Biochemist: The target is an NAD-dependent epimerase/dehydratase family protein from Sphingobacteriaceae, possibly just one domain of it.

Target sequence: MMKQTYAILGGTGHIGSVLSDLLLKANMQVTTIGQNADKQKQWIAKGAHYEIADILDSEKLHSIFRKADRIFILNPPADP

Starting nanobody, numbered sequentially along the chain: EVQLLESGGGLVQPGGSLRLSCAASGRTSSIYSIGWFRQAPGKGREFVATILLGIDFTYYGDSVKGRFTISRDNSKNTAYLQMNSLRAEDTAVYYCAANVSELAEILRPDGYNYWGQGTQVTVSS

Computed backbone of the complex, before any changes:
Amino acid sequence: MMKQTYAILGGTGHIGSVLSDLLLKANMQVTTIGQNADKQKQWIAKGAHYEIADILDSEKLHSIFRKADRIFILNPPADP
Amino acid sequence: EVQLLESGGGLVQPGGSLRLSCAASGRTSSIYSIGWFRQAPGKGREFVATILLGIDFTYYGDSVKGRFTISRDNSKNTAYLQMNSLRAEDTAVYYCAANVSELAEILRPDGYNYWGQGTQVTVSS
Repeated sequence: MMKQTYAILGGTGHIGSVLSDLLLKANMQVTTIGQNADKQKQWIAKGAHYEIADILDSEKLHSIFRKADRIFILNPPADP
Repeated sequence: EVQLLESGGGLVQPGGSLRLSCAASGRTSSIYSIGWFRQAPGKGREFVATILLGIDFTYYGDSVKGRFTISRDNSKNTAYLQMNSLRAEDTAVYYCAANVSELAEILRPDGYNYWGQGTQVTVSS
């Protein structure tokens, strides 16, 4: 199996959705992670797995991330 | 530019503890995350831990979860790796790395823009 699994925290935002779309077009397994349940249906229709998770829920994020070959995070801004 | 300097490595007995430091200088306000990697002789660089500085989100490699803790100084220029319950297989050169991009790949060295020179950790009786 040559197909890689990607987990993308913030994958429904502007930059994250572009990456997610490109990976889906490349026939990769994509899990997008966000807090907005309203986006779940559209991502599933594109062939992605969608997980709803709070960025501060470390255990839930860890359980999602350990299944992935590669992990991308849209970083929050650095402290002032 | 960002410069990173590791410290705190050394020789320790199995079961012991060490605390590594990663001091950042230069354009430190551009740093989004700091990660730790390690390289044992004859092996590639292995992901150890990462911290996102804005929200203190942490993530650990399976081999170290529960034993190692990544944290940072309130001054925001130093990250730490507290290593407990050390084992012989933890012997490696430990590198800290910094990401200055909004989009970070956390598990692979390619996701980090700046690197320290490394500090040796040796776990031996």

Structural biologist: Every structure and outcome here is a computed prediction, untested by experiment.

Biochemist: What does L107V do in the nanobody's CDR3?

Structural biologist: Predicted affinity is essentially unchanged, so the starting sequence remains the working design. Valine rests against the target's Ile71 just as leucine does, which suggests a smaller aliphatic side chain is enough for this contact.

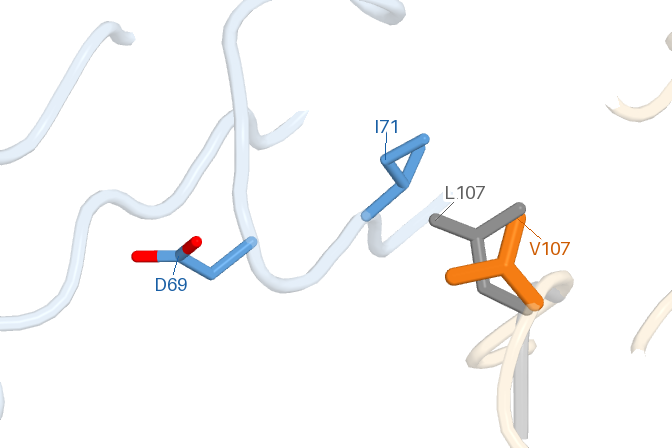
L107V near target Asp69 and Ile71, with the old side chain gray, the new one orange and target residues blue. Here and below, any dashes link polar atoms that lie close in one sampled model; the discussion ignores those that don't recur across predictions.

Biochemist: How about L103R/A104R, in the same loop?

Structural biologist: The pair is predicted to weaken binding severely, and no reliable pose emerges. In the working design, Leu103 lies against the target's Leu19, Phe72 and Leu74, while Ala104 makes a backbone hydrogen bond with target Ile73. Charged side chains probably suit this hydrophobic surface poorly, though either arginine could be responsible.

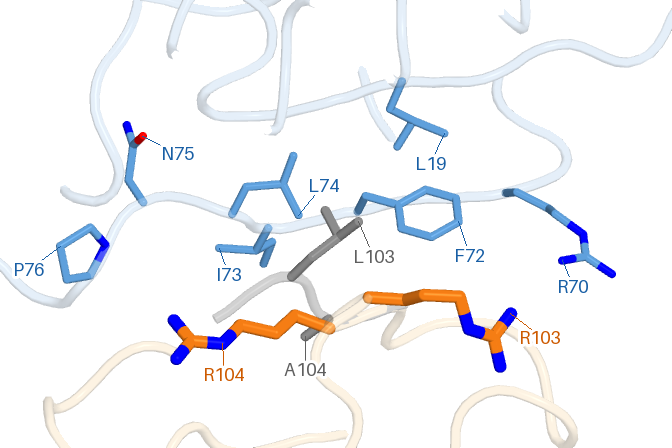
L103R/A104R with target Leu19, Arg70 and Phe72 through Pro76.

Biochemist: And E105N, further along CDR3?

Structural biologist: Predicted affinity falls sharply, leaving the nanobody's placement uncertain. Its Glu105 forms a salt bridge with the target's Arg70 and leans on target Phe72. Asparagine is shorter and neutral, so it likely lacks both the reach and the charge for that role.

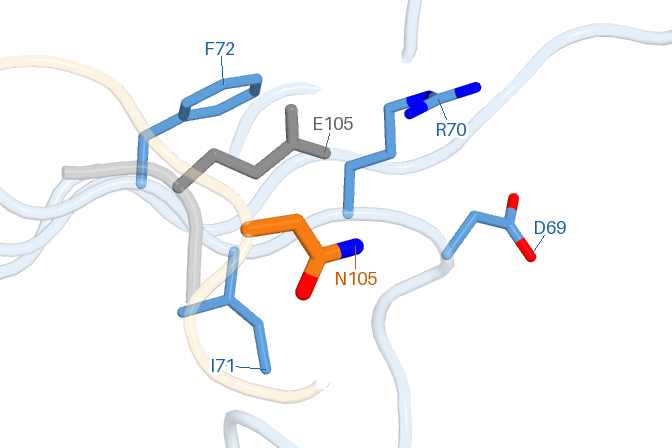
E105N beside target Asp69, Arg70, Ile71 and Phe72.

Biochemist: What happens with G54D/E105L, in CDR2 and CDR3?

Structural biologist: It ranks far worse, without a dependable pose. Leucine cannot keep the salt bridge to target Arg70. The binder's Gly54 only grazes target Pro77 and Asp79, and an aspartate there might repel the latter. The effects aren't separated, but losing the glutamate fits the previous step.

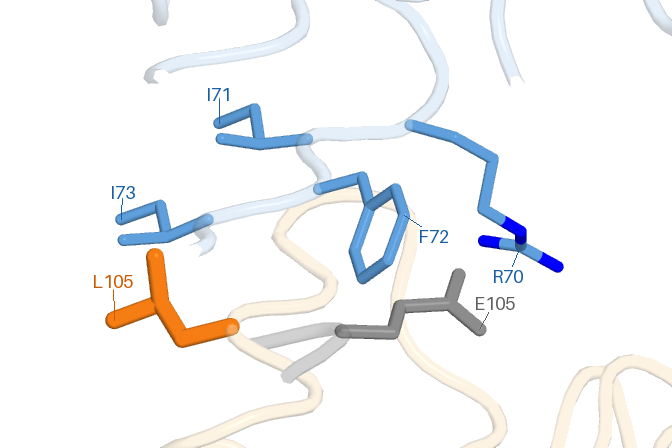
E105L with target Arg70, Ile71, Phe72 and Ile73.

Biochemist: Next is V100T/E102R, both in CDR3.

Structural biologist: This is predicted to strengthen binding, and it becomes the working design. Binder position 100 has no persistent target contact before or after, and Arg102 keeps the glutamate's backbone hydrogen bond with target Asn75. The contacts don't explain the gain, and neither mutation can take the credit alone.

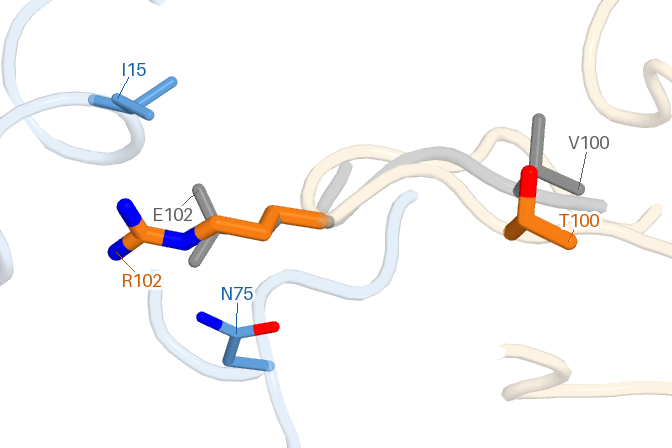
V100T/E102R with target Ile15 and Asn75.

Biochemist: On that background, what about R102K/L107Y?

Structural biologist: Predicted affinity drops steeply, and the complex has no trustworthy arrangement. Lysine preserves the positive charge at binder position 102, whose link to target Asn75 runs through the backbone. Tyrosine is the more drastic change, putting a large ring where leucine meets target Ile71. Crowding is plausible, but this pair can't establish it.

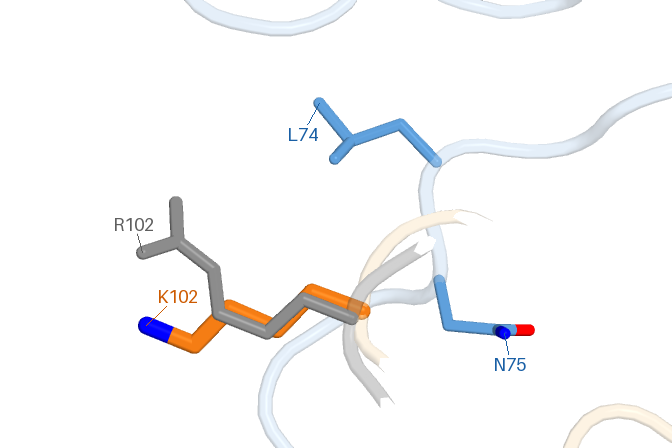
R102K next to target Leu74 and Asn75.

Biochemist: How does R102Y/R108D fare, again in CDR3?

Structural biologist: It ranks worse. The binder's Tyr102 keeps the backbone pairing with target Asn75 and spreads over target Ile15 and Leu74 through Pro77. Aspartate at binder position 108 removes a like-charge approach to target Arg70, but hardly reaches that residue, whereas the arginine lies against it. Extra contact and seemingly better charge matching don't add up to a gain here.

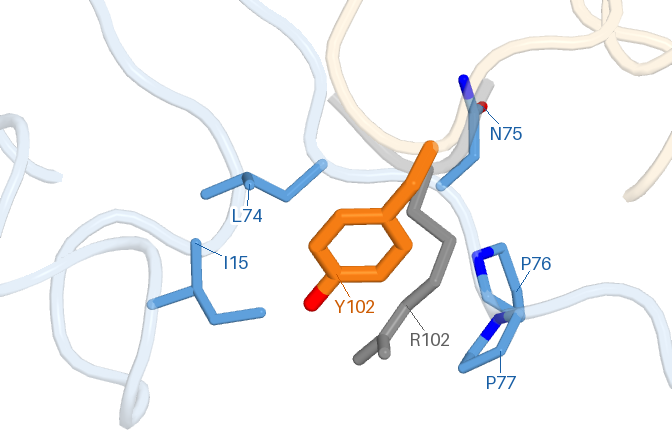
R102Y with target Ile15, Leu74, Asn75, Pro76 and Pro77.

Biochemist: And R108D combined with a CDR2 mutation, as F57Y/R108D?

Structural biologist: That is predicted to impair binding. The binder's Phe57 sits against target Ser58, Leu61, His62 and Phe65. Tyrosine keeps most of this and hydrogen-bonds to the His62 backbone, but the neighboring binder Thr58 loses its own bond to His62. Asp108 finds no lasting partner. It may contribute to both setbacks, though it never appears alone.

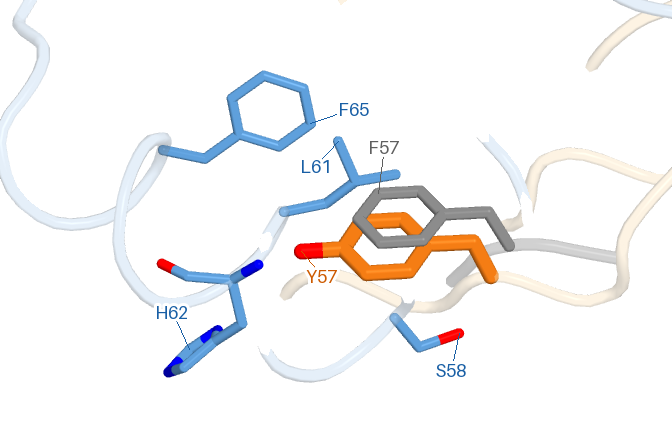
F57Y against target Ser58, Leu61, His62 and Phe65.

Biochemist: What about F57Q/R108D?

Structural biologist: It ranks far worse, with no well-defined pose. Since the previous step also carries Asp108, the further decline points to glutamine in place of a ring at binder position 57. A flexible, polar side chain presumably covers the target's helical Leu61 and Phe65 poorly.

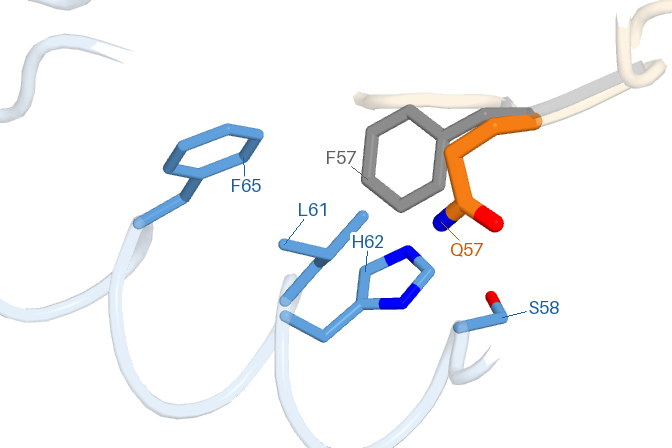
F57Q laid onto the earlier design's pose, with target Ser58, Leu61, His62 and Phe65.

Biochemist: Back in CDR3, what does I106V do?

Structural biologist: Predicted affinity falls. Like isoleucine, valine pairs its backbone with target Ile71 and touches the side chains of Ile71 and Ile73 on that strand. The partners are unchanged, so my inference is that one less carbon makes the hydrophobic fit looser.

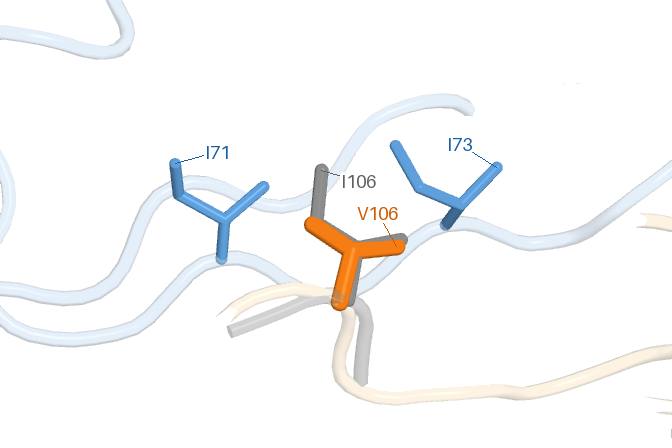
I106V beside target Ile71 and Ile73.

Biochemist: And I106Y at the same position?

Structural biologist: This is also predicted to weaken binding. Tyrosine meets target Ile73 and Asn75, giving up both the backbone bond and the side-chain contact with Ile71. The binder's Phe57 also loses target Ser58 and His62, although its Tyr32 and Leu52 gain contacts with Asn75. With smaller and larger replacements both ranking lower, isoleucine's shape seems well matched to this site.

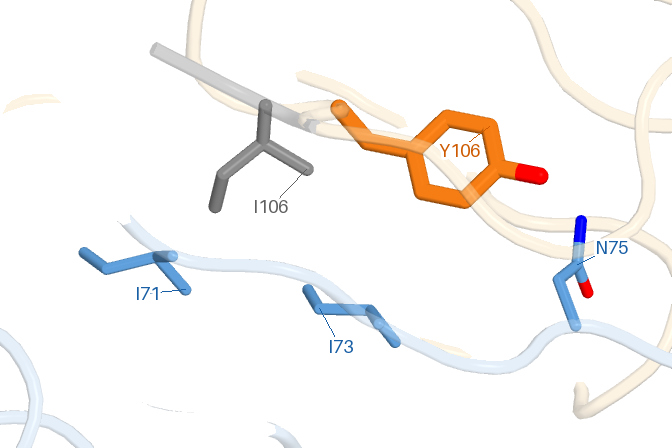
I106Y with target Ile71, Ile73 and Asn75.

Biochemist: What comes of L107F, next door?

Structural biologist: A large fall in predicted affinity. The ring reaches beyond target Ile71 to Phe65 and Ile73, and CDR2 contacts rearrange. Some new ones form, but binder Leu52 loses target Ile73, binder Ile55 loses target Leu56, and binder Phe57 loses target Ser58. The ring may intrude on the surface CDR2 uses, which would fit valine being tolerated and the tyrosine variant faring badly.

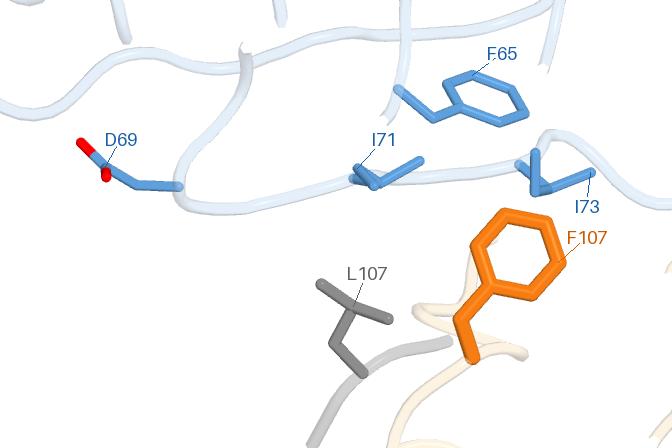
L107F among target Phe65, Asp69, Ile71 and Ile73.

Biochemist: How about Y59W/L103W, in CDR2 and CDR3?

Structural biologist: The pair ranks worse. Binder Trp59 stays against target His62 and Phe65 and touches Arg66, but lacks tyrosine's contact with Ile71 and its hydrogen bonds to the Phe65 and Arg66 backbone. Binder Trp103 extends from target Phe72 and Leu74 to Ile15, Gly16 and Leu19. Losing the hydroxyl may outweigh that added coverage, or either tryptophan may be too bulky.

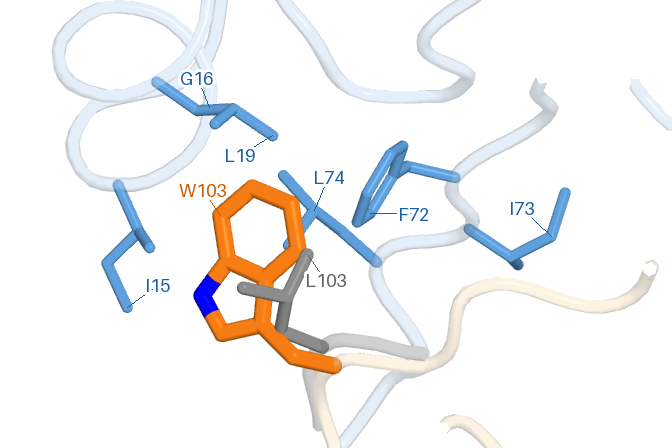
L103W with target Ile15, Gly16, Leu19, Phe72, Ile73 and Leu74.

Biochemist: What does R102H do by itself?

Structural biologist: Predicted affinity holds about level, and the working design keeps its arginine. Histidine preserves the backbone bond with target Asn75 and adds a contact with target Pro77. A fully charged side chain therefore seems unnecessary at this binder position.

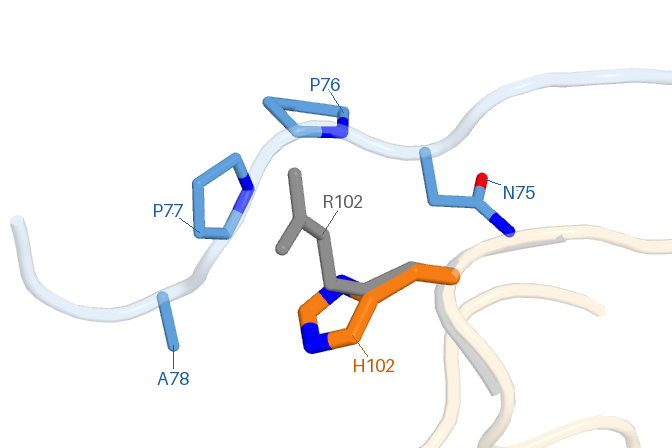
R102H near target Asn75, Pro76, Pro77 and Ala78.

Biochemist: And A104L, in the middle of CDR3?

Structural biologist: Predicted affinity rises, and the mutation joins the working design. Leucine retains alanine's backbone bond with target Ile73 while adding side-chain contact with Ile73 and Pro76, probably filling hydrophobic space that alanine leaves open. Elsewhere, binder Tyr32 gains target Ala78, binder Leu53 gains target Asp79, and binder Ile55 trades target Leu56 for Pro77.

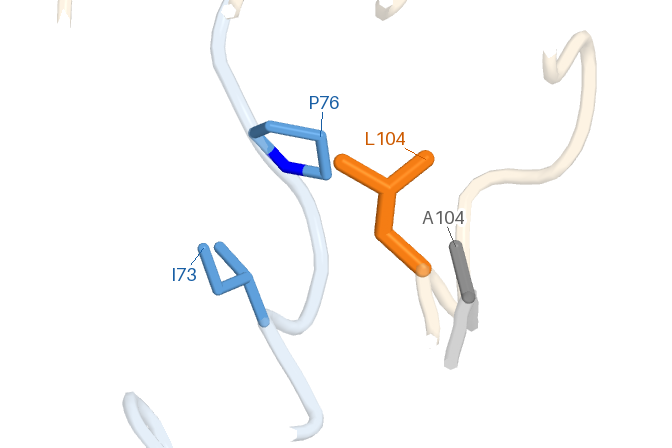
A104L against target Ile73 and Pro76.

Biochemist: With that in place, what about L52F/L53H in CDR2?

Structural biologist: It is predicted to impair binding. Binder Phe52 touches target Ile55 and Pro76 as well as leucine's partner, Ile73, and binder His53 adds a hydrogen bond to its contact with target Asp79. Those gains don't explain the decline. The phenylalanine might compete with the binder's Leu104 for Ile73 and Pro76, but that is conjecture.

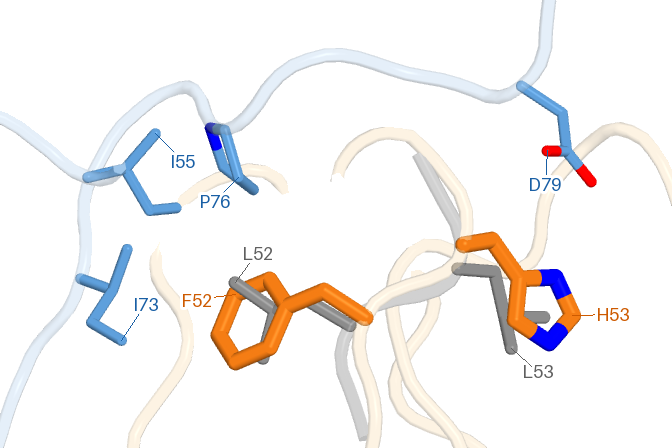
L52F/L53H with target Ile55, Ile73, Pro76 and Asp79.

Biochemist: How does I55V/N99S turn out, in CDR2 and CDR3?

Structural biologist: It is predicted to improve binding and becomes the working design. The binder's Val55 keeps isoleucine's contacts with the target's Ile55 and Pro77 and regains target Leu56, so the smaller side chain may settle better between these loops. Binder position 99 has no stable target contact as either residue, but an indirect contribution from serine remains possible.

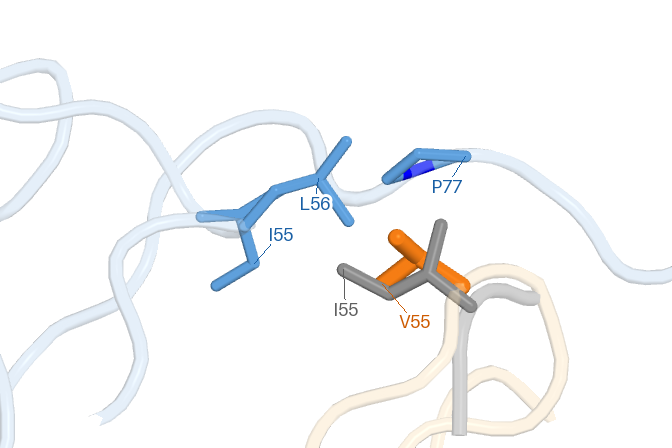
I55V with target Ile55, Leu56 and Pro77.

Biochemist: Which design comes out best overall?

Structural biologist: The one carrying I55V/N99S/V100T/E102R/A104L. It ranks far better than the start, and its interface is predicted with confidence.

Its sequence is: EVQLLESGGGLVQPGGSLRLSCAASGRTSSIYSIGWFRQAPGKGREFVATILLGVDFTYYGDSVKGRFTISRDNSKNTAYLQMNSLRAEDTAVYYCAASTSRLLEILRPDGYNYWGQGTQVTVSS

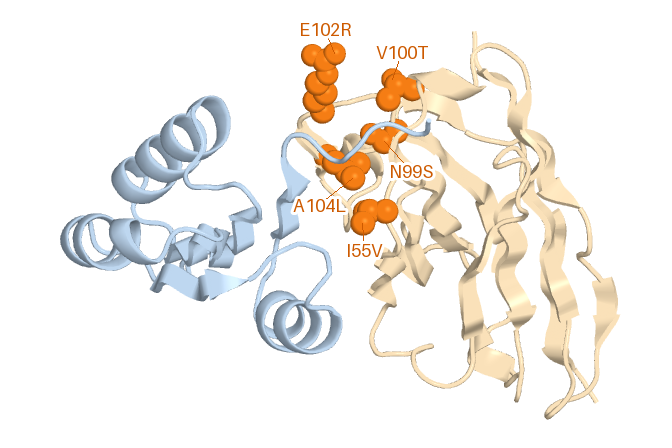
The whole final complex, with the target pale blue, the binder pale orange and side chains that differ from the start as orange spheres.

Biochemist: So what does this target want from a binder?

Structural biologist: The predictions favor a CDR3 that runs along the target's exposed strand, with binder positions 102, 104 and 106 making backbone bonds to target Asn75, Ile73 and Ile71. Aliphatic side chains suit this stretch: leucine at 103 against target Phe72 and Leu74, leucine at 104, isoleucine at 106, and leucine or valine at 107. Binder Glu105 supplies the salt bridge to target Arg70, while position 102 accepts arginine or histidine.

In CDR2, they favor Phe57 and Tyr59 against the target helix around His62 and Phe65, with compact hydrophobic residues at 52 and 55. At the rim, binder Tyr32 meets target Pro76 and Ala78, and framework Arg72 and Lys76 form salt bridges with target Asp79, though no step tests these.

The predictions argue against removing the binder's Glu105, putting rings at 106 or 107, and placing glutamine at 57. Arginines at 103 and 104, tryptophans at 59 and 103, and aspartate at 108 also look unfavorable, but only on evidence from combined mutations. Added contact appears most useful where it fills open space without disturbing the strand pairing or crowding the neighboring loop.